The target is an archaeal ArsR family transcriptional regulator, or possibly one domain of it.

Target sequence: MKRGFMLGKTETGVLRLVAKGSSEEDVIRCMLGEGLASSRHIVKEAINRLIEKKFIKRIDDELELTEVGEKTVDVLKG

Starting nanobody, numbered sequentially rather than by an antibody scheme: QVQLQESGGGLVQPGGSLRLSCAASGLSISRGIMSWYRQAPGKERELVATTYRSGVTQQYADSVKGRFTISRDNAKNTVSLQMNSLKPEDTAVYYCNLERIPNYREVNYWGQGTQVTVSS

Structure prediction before any mutation:
């Protein structure tokens, strides 16, 4: 299934971090601490959009990459 | 303390094989991105291979595709690089890299490197 590849900067940042950590709280705090987002709300909205677009999925309190998500992170890494 | 320790390097003839291993301690690799890099004399450090958390997706430098295979063993907390059909151009110090977020901050962990020399 093809999906449109339309990710904003916050979504891209979140996706990259999910590849390195799984806790939603880890992702939120890291985005804020690195200055990549200005509020928890902005990060949570980006997480929800990535789930809706099937780039990530939530399992308990953790975030996991889908195969599409992994391939996208791979492209971003180079 | 988080440590990555490479092993398996050495001197090998062209066409030979080596298997590098990287053992991680102090932190689980299961939630991170593992990569091998190499640095030849007079050159910049370059990415050789990457394996993602699931082990399903791998990426290789064009110069090693079909010859090198990266694999991870999350249970043993190790990543390996099988290097076949070695060429003199593969001579370099090989470094293991782990990208993780252990305490709400991105961290890159590096090993000290292991020398691979391919020579007659």
């Amino acid at each position: 299934m093809k999906r449109g590849f339309m990710l904003g900067k916050t979504e891209t940042g979140v996706l990259r971090l999910v590849a390195k950590g799984s806790s939603e709280e880890d992702v939120i705090r890291c985005m804020l601490g690195e200055g990549l987002a200005s509020s928890r709300h902005i990060v949570k909205e980006a997480i929800n959009r990535l789930i809706e677009k099937k780039f990530i999925k939530r399992i308990d309190d953790e975030l996991e990459l889908t195969e599409v998500g992994e391939k996208t992170v791979d492209v971003l890494k180079g | 303390q988080v440590q990555l320790q490479e092993s398996g390097g050495g001197l090998v003839q062209p066409g030979g094989s080596l298997r590098l291993s990287c053992a991680a301690s102090g932190l689980s690799i299961s939630r991170g991105i593992m990569s091998w890099y190499r640095q030849a004399p007079g050159k910049e450090r370059e990415l050789v291979a990457t394996t993602y958390r699931s082990g399903v997706t791998q990426q290789y430098a064009d110069s090693v595709k079909g010859r090198f295979t990266i694999s991870r063993d999350n249970a043993k907390n190790t990543v390996s690089l099988q290097m076949n059909s070695l060429k003199p151009e593969d001579t370099a110090v090989y470094y293991c890299n782990l990208e993780r977020i252990p305490n709400y901050r991105e961290v890159n962990y590096w090993g000290q490197g292991t020398q691979v020399t391919v020579s007659s």

All structures and binding effects here are computed estimates that only experiments could confirm.

What happens with serine in place of the nanobody's Gly55 and glycine in place of Gln58, both in CDR2 and neither in steady contact with the target? Predicted affinity increases, and this design becomes the current lead. Ser55 hydrogen-bonds to the target's Glu70 through both backbone and side chain, while the binder's Thr57 lets go of that glutamate. Gly58 makes no lasting contact. A small hydroxyl beside a carboxylate is a plausible source of the gain, though the two mutations are not tested separately.

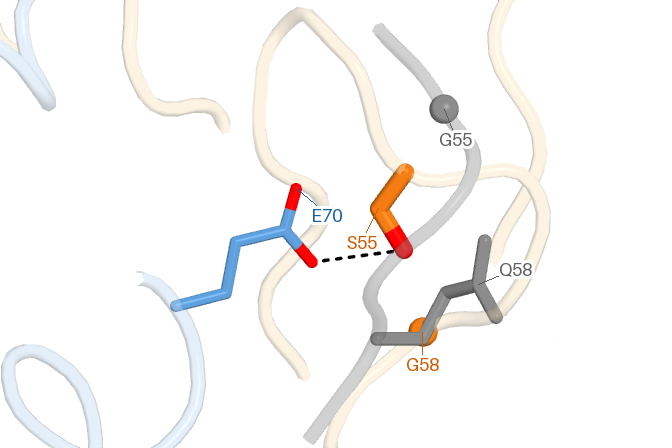
Serine for Gly55 and glycine for Gln58 near the target's Glu70, with the old binder laid onto the new pose, old side chains gray, new ones orange and target residues blue. In every panel, a dashed line is a polar contact in that particular model; only those that persist from model to model count as bonds in the text.

How does CDR1 respond to serine in place of Ile33, which rests against the target's Ala19 and Lys20, and aspartate in place of Ser35, which grazes its Lys77? Predicted affinity decreases. Ser33 makes a backbone hydrogen bond with Ala19 and Asp35 forms a salt bridge with Lys77, but the binder's Leu47 and Glu99 lose their hold on that lysine. The new polar contacts may not repay the lost packing and the displaced salt bridge.

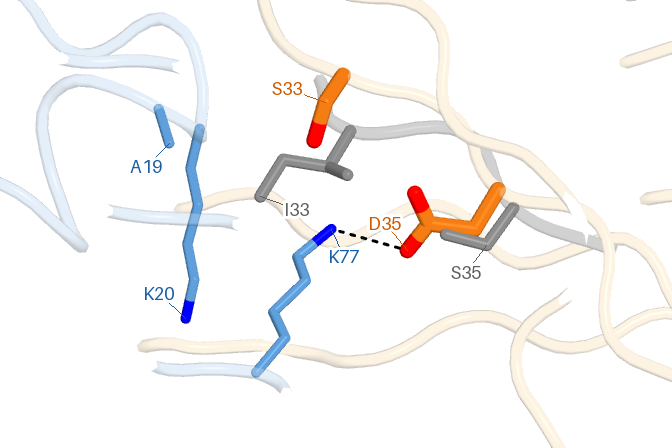
Serine for Ile33 and aspartate for Ser35, with the target's Ala19, Lys20 and Lys77.

What about glutamate in place of Tyr52? This CDR2 ring lies against the target's Ala19, Glu70, Val73 and Asp74, and hydrogen-bonds to Asp74. Predicted affinity decreases sharply, and the complex cannot be modelled reliably. The likely trouble is that glutamate gives up the ring's broad surface and brings a negative charge between acidic neighbors.

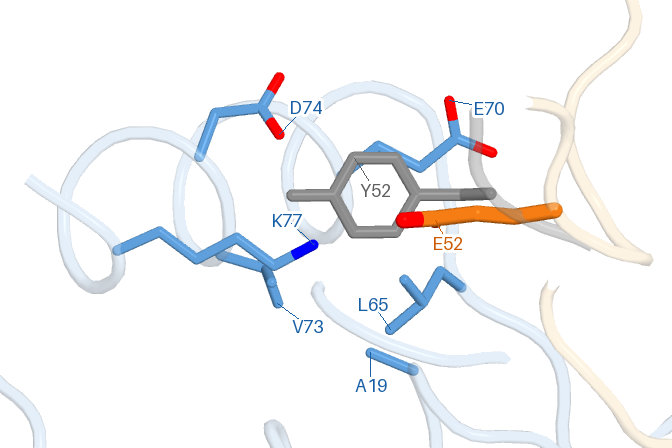
Glutamate for Tyr52, with the target's Ala19, Leu65, Glu70, Val73, Asp74 and Lys77.

Suppose the lead takes histidine in place of that same Tyr52, along with lysine in place of Glu99, a CDR3 residue salt-bridged to the target's Lys20 and Lys77: what follows? There is a large decrease in predicted affinity, with no dependable binding position. Lys99 would face residues of its own charge, and histidine has less reach than tyrosine, so either mutation could be responsible.

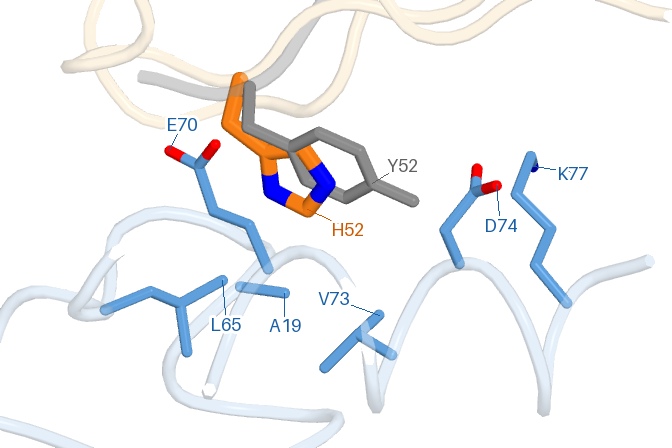
Histidine for Tyr52, laid onto the earlier design's pose, near the target's Ala19, Glu70, Val73 and Asp74.

How do larger side chains fare, with tryptophan in place of Tyr52, the ring over the target's Val73 and Asp74, and arginine in place of Ser55, which hydrogen-bonds to its Glu70? Predicted affinity again decreases steeply. The model finds no convincing arrangement, so there are no new contacts to inspect. Crowding around Glu70, which both old residues touch, is one possibility.

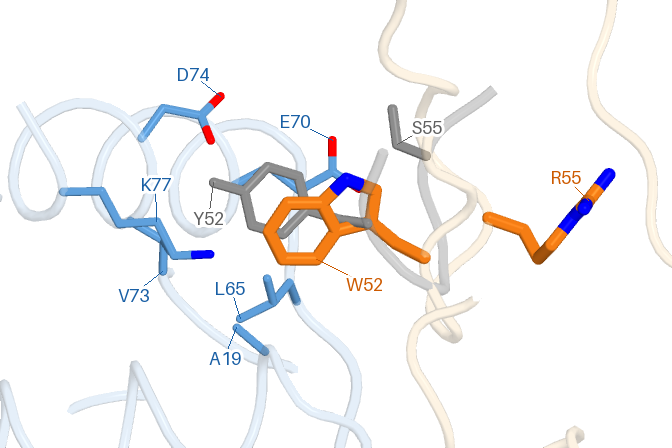
Tryptophan for Tyr52 and arginine for Ser55, with the target's Ala19, Glu70, Val73 and Asp74.

And what of asparagine in place of Tyr52, together with threonine in place of Ser54? The tyrosine spans the target's Ala19 to Asp74 contact patch, while the serine hydrogen-bonds to its Glu70 and the backbone of its Leu65. The result is a large decrease in predicted affinity and an uncertain complex. Asparagine probably cannot cover the ring's footprint, though threonine's extra methyl group may contribute too.

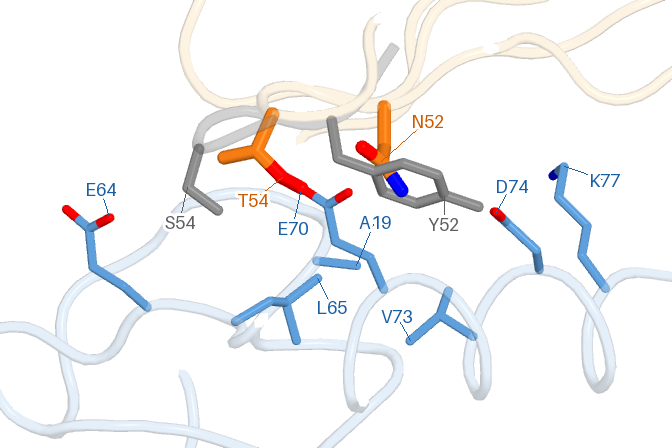
Asparagine for Tyr52 and threonine for Ser54, with the target's Ala19, Glu64, Leu65, Glu70, Val73 and Asp74.

What comes of proline in place of Ser54, the partner of the target's Leu65 and Glu70, and aspartate in place of Glu99, which bridges its Lys20 and Lys77? Predicted affinity decreases. Pro54, which cannot donate a hydrogen bond, only brushes Glu70. Asp99 keeps the salt bridge to Lys20 but loses Lys77, presumably because it is shorter. Either loss could explain the result.

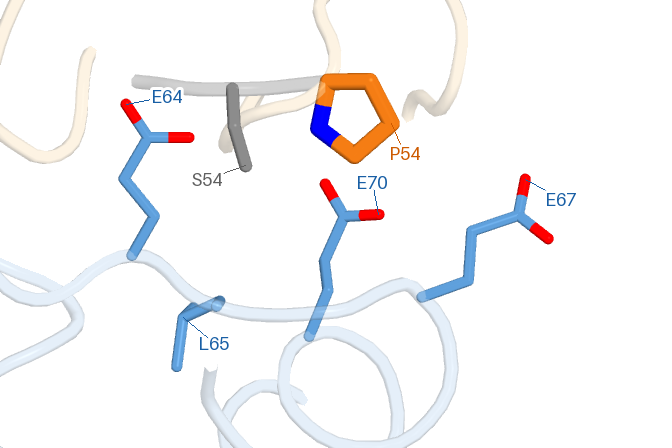
Proline for Ser54, with the target's Glu64, Leu65, Glu67 and Glu70.

The next step puts histidine in place of Arg31 in CDR1 and tyrosine in place of Glu106 in CDR3. Arg31 contacts the target's Gly21 and pairs with its Glu62, while Glu106 pairs with Arg16 and Lys20 and touches Leu17, close to the like-charged Glu34. What is the net effect? Predicted affinity decreases greatly, and the binder's placement is unresolved. Both mutations remove a charge that has an opposite partner, which may outweigh any relief near Glu34.

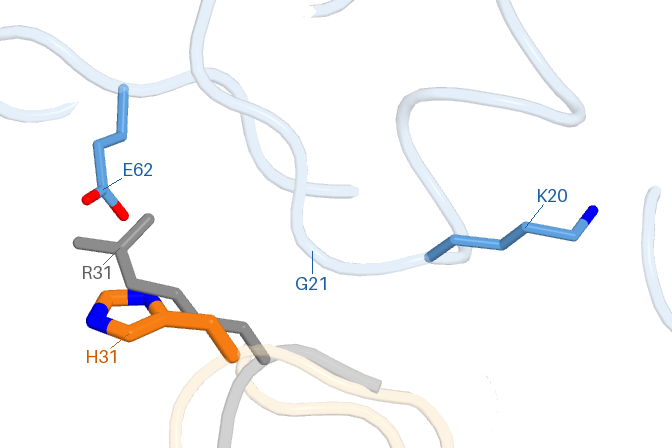
Histidine for Arg31, with the target's Lys20, Gly21 and Glu62.

What if threonine in place of Ser54, with its hydrogen bonds to the target's Leu65 and Glu70, is paired with isoleucine in place of Tyr104, which leans on the target's Asp26 and Arg29? A steep decrease in predicted affinity follows, without a trustworthy structure. Isoleucine lacks the flat face that can lie along an arginine. Threonine at 54 has only appeared alongside another mutation, so the blame cannot be divided.

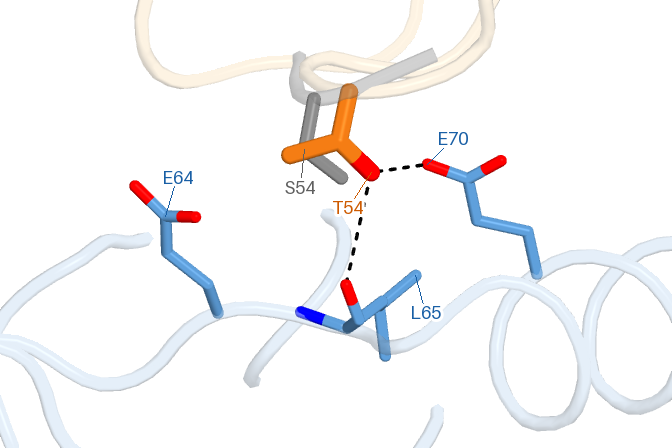
Threonine for Ser54, with the target's Glu64, Leu65 and Glu70.

How does the design take to glutamate in place of Ser55, a hydrogen-bond partner of the target's Glu70? Predicted affinity decreases. Glu55 makes only glancing contact with Glu70, and the hydrogen bonds are gone. A donor has become a like charge, so repulsion is a reasonable explanation.

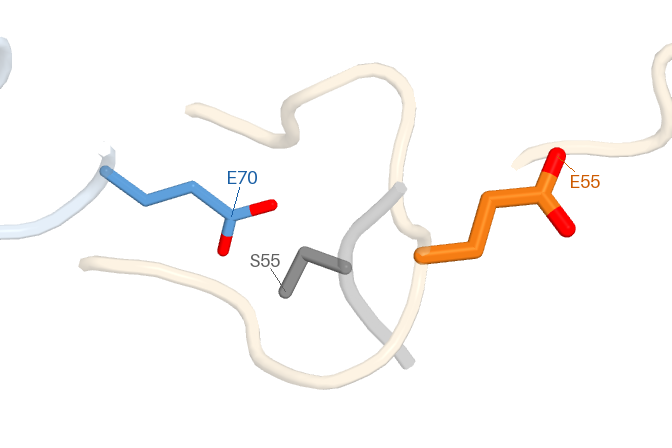
Glutamate for Ser55, beside the target's Glu70.

What does asparagine in place of Ser54 do, given the serine's bonds to the target's Glu70 and Leu65 backbone? Predicted affinity increases, making this the current lead. Asn54 hydrogen-bonds to the target's Glu64 instead, and the binder's Arg53 releases that residue. In CDR3, Ile101 trades the target's Leu17 for Asp26, and Glu106 gains a backbone hydrogen bond to the target's Glu34. The amide may be well placed to reach Glu64, though the benefit could also come from these wider shifts.

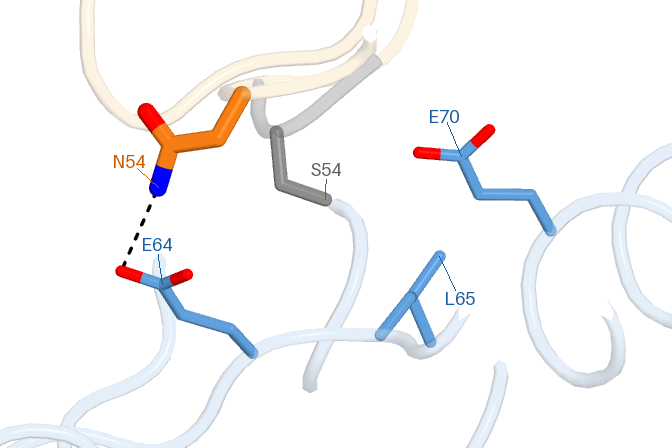
Asparagine for Ser54, with the target's Glu64, Leu65 and Glu70.

Where does the design go with lysine in place of Gly32, which skims the target's Ala19 and Lys20, and leucine in place of Ile101, which nestles against its Lys20, Asp26 and Cys30? Predicted affinity decreases heavily, and no reliable complex emerges. Lysine adds bulk and positive charge near Lys20, while leucine moves the branch point of a packed side chain. Either might disturb the fit.

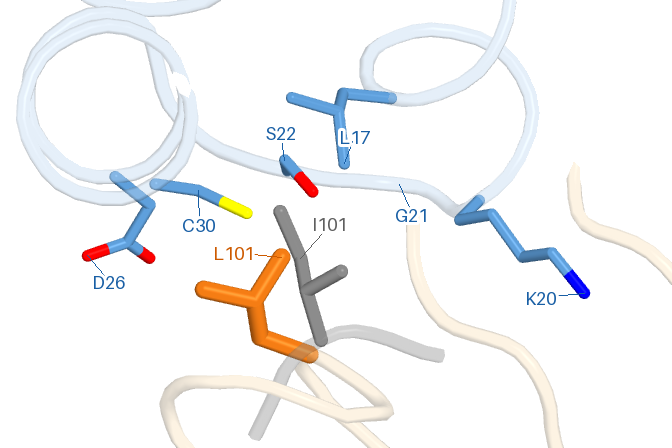
Leucine for Ile101, with the target's Leu17, Lys20, Asp26 and Cys30.

What happens with histidine in place of Tyr52 on its own? In the current lead, the tyrosine touches the target's Ala19, Leu65, Glu70, Val73 and Asp74, and hydrogen-bonds to both the side chain and backbone of Asp74. The decrease in predicted affinity is large. His52 still meets Glu70 and Val73 and bonds to the Asp74 side chain, but it loses Ala19, Leu65 and the backbone bond. A ring and a donor are apparently not enough without tyrosine's length and shape.

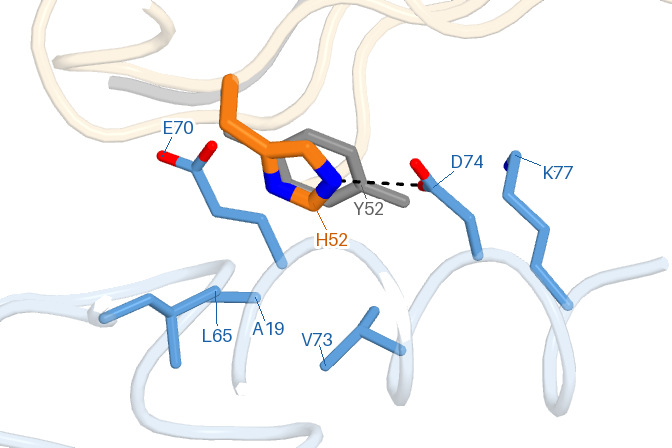
Histidine for Tyr52, with the target's Ala19, Leu65, Glu70, Val73 and Asp74.

And how does arginine in place of Ser55 fare alone, where the serine hydrogen-bonds to the target's Glu70? Predicted affinity decreases sharply. Yet Arg55 packs against Glu70, forms a salt bridge with it and bonds to the backbone of the target's Leu65, while some CDR3 contacts shift. These contacts do not explain the loss. Since glutamate also does poorly here, the position may prefer a small, neutral residue.

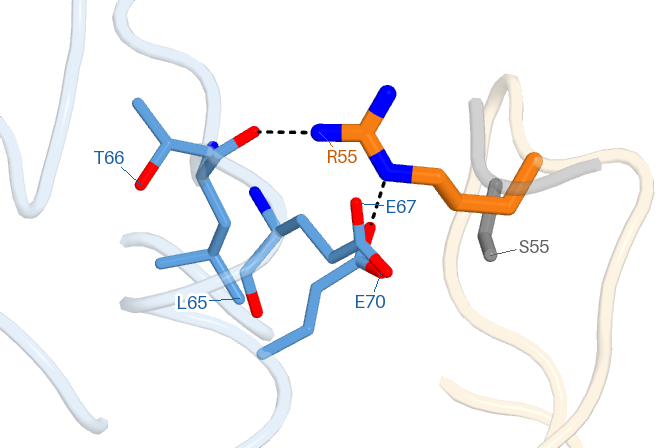
Arginine for Ser55, with the target's Leu65, Thr66, Glu67 and Glu70.

What is the effect of histidine in place of Arg105, a CDR3 residue that only brushes the target's Cys30 and Glu34? Predicted affinity decreases. His105 makes the same faint contacts, and the binder's Ile101 even regains the target's Leu17, so the contacts offer no clear cause. Losing positive charge near Glu34 is one possibility.

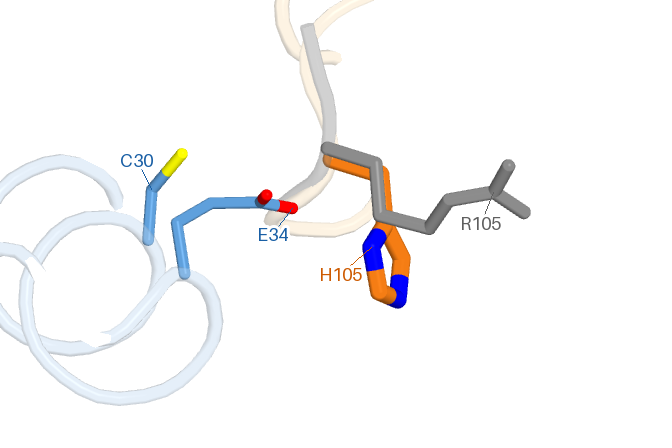
Histidine for Arg105, with the target's Cys30 and Glu34.

What about glutamine in place of Tyr52, the ring lying on the target's Ala19, Val73 and their neighbors, with proline in place of Tyr104, which rests on its Asp26 and Arg29? Predicted affinity shows a large decrease, and the binding position is left in doubt. Both aromatic surfaces disappear at once and proline may bend CDR3, so several causes are plausible.

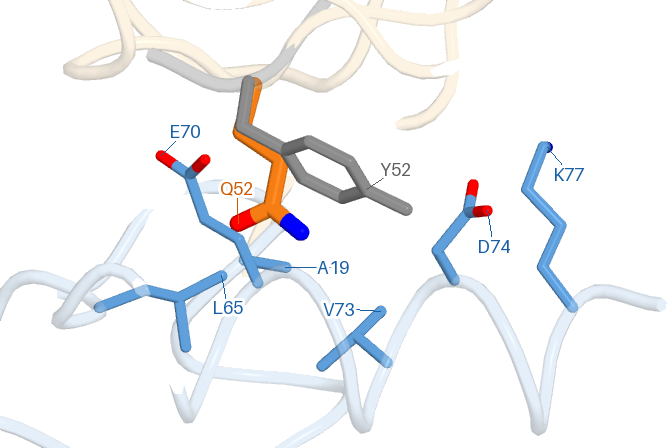
Glutamine for Tyr52, laid onto the earlier design's pose, near the target's Ala19, Leu65, Glu70, Val73 and Asp74.

How does CDR3 take leucine in place of Glu99, the partner of the target's Lys20 and Lys77, and glutamate in place of Arg100, which lightly touches Lys20? Predicted affinity decreases markedly, with no credible complex. Leucine cannot form salt bridges, and an acid one position along probably cannot stand in for Glu99. The effect of Glu100 itself is not isolated.

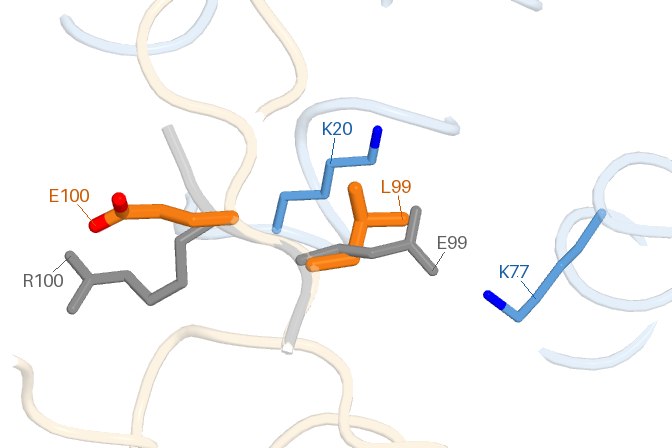
Leucine for Glu99 and glutamate for Arg100, laid onto the earlier design's pose, with the target's Lys20 and Lys77.

What results from aspartate in place of Pro102, which has no steady contact with the target, and lysine in place of Arg105, which grazes its Cys30 and Glu34? Predicted affinity increases greatly, and this becomes the current lead. Neither new residue adds a contact of its own. Instead, the binder's Ile101 regains the target's Leu17 and forms a backbone-to-backbone hydrogen bond with its Lys20. Removing proline may let the loop settle closer while lysine preserves the charge, but neither mutation can be credited alone.

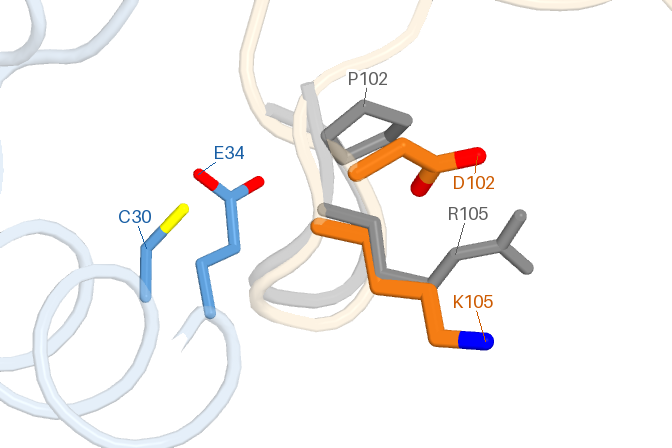
Aspartate for Pro102 and lysine for Arg105, with the target's Cys30 and Glu34.

That design is the best overall, with predicted affinity far above the start and a confidently modelled interface. It carries Asn54, Ser55, Gly58, Asp102 and Lys105.

Final sequence: QVQLQESGGGLVQPGGSLRLSCAASGLSISRGIMSWYRQAPGKERELVATTYRNSVTGQYADSVKGRFTISRDNAKNTVSLQMNSLKPEDTAVYYCNLERIDNYKEVNYWGQGTQVTVSS

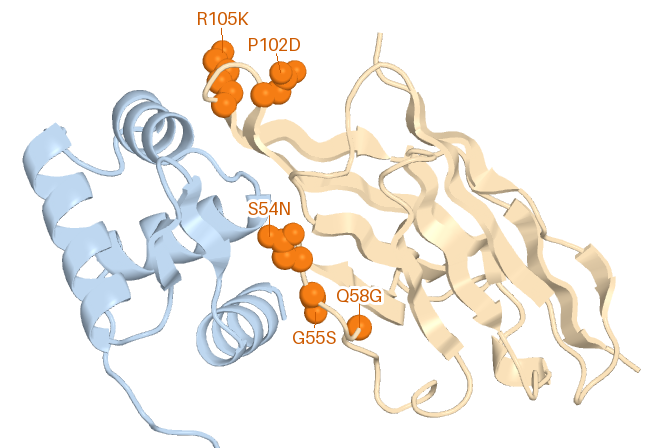
The whole final complex, with the target pale blue, the binder pale orange and side chains that differ from the start as orange spheres.

For this target, the predictions favor tyrosine at binder position 52, covering the target's Ala19, Glu70, Val73 and Asp74. Every design that replaces it fares far worse. Beside it, they favor compact, neutral hydrogen-bond donors: Asn54 for the target's Glu64 and Ser55 for its Glu70.

The target's basic residues are best met by the binder's acids, with Glu99 reaching Lys20 and Lys77, and Glu106 reaching Arg16 and Lys20. Packing comes from the binder's Ile33 on Ala19 and Lys20, Ile101 on Leu17, Lys20, Asp26 and Cys30, and Tyr104 on Asp26 and Arg29. The case for keeping these residues rests on their contacts and on paired mutations, so it is less direct. The predictions also favor Asp102 and Lys105 together, possibly for the loop shape they allow.

They weigh against long charged side chains at binder position 55, histidine at 105, and probably any shortening, removal or reversal of the acid at 99. A new salt bridge is no guarantee of higher predicted affinity, especially when it displaces contacts that already fit.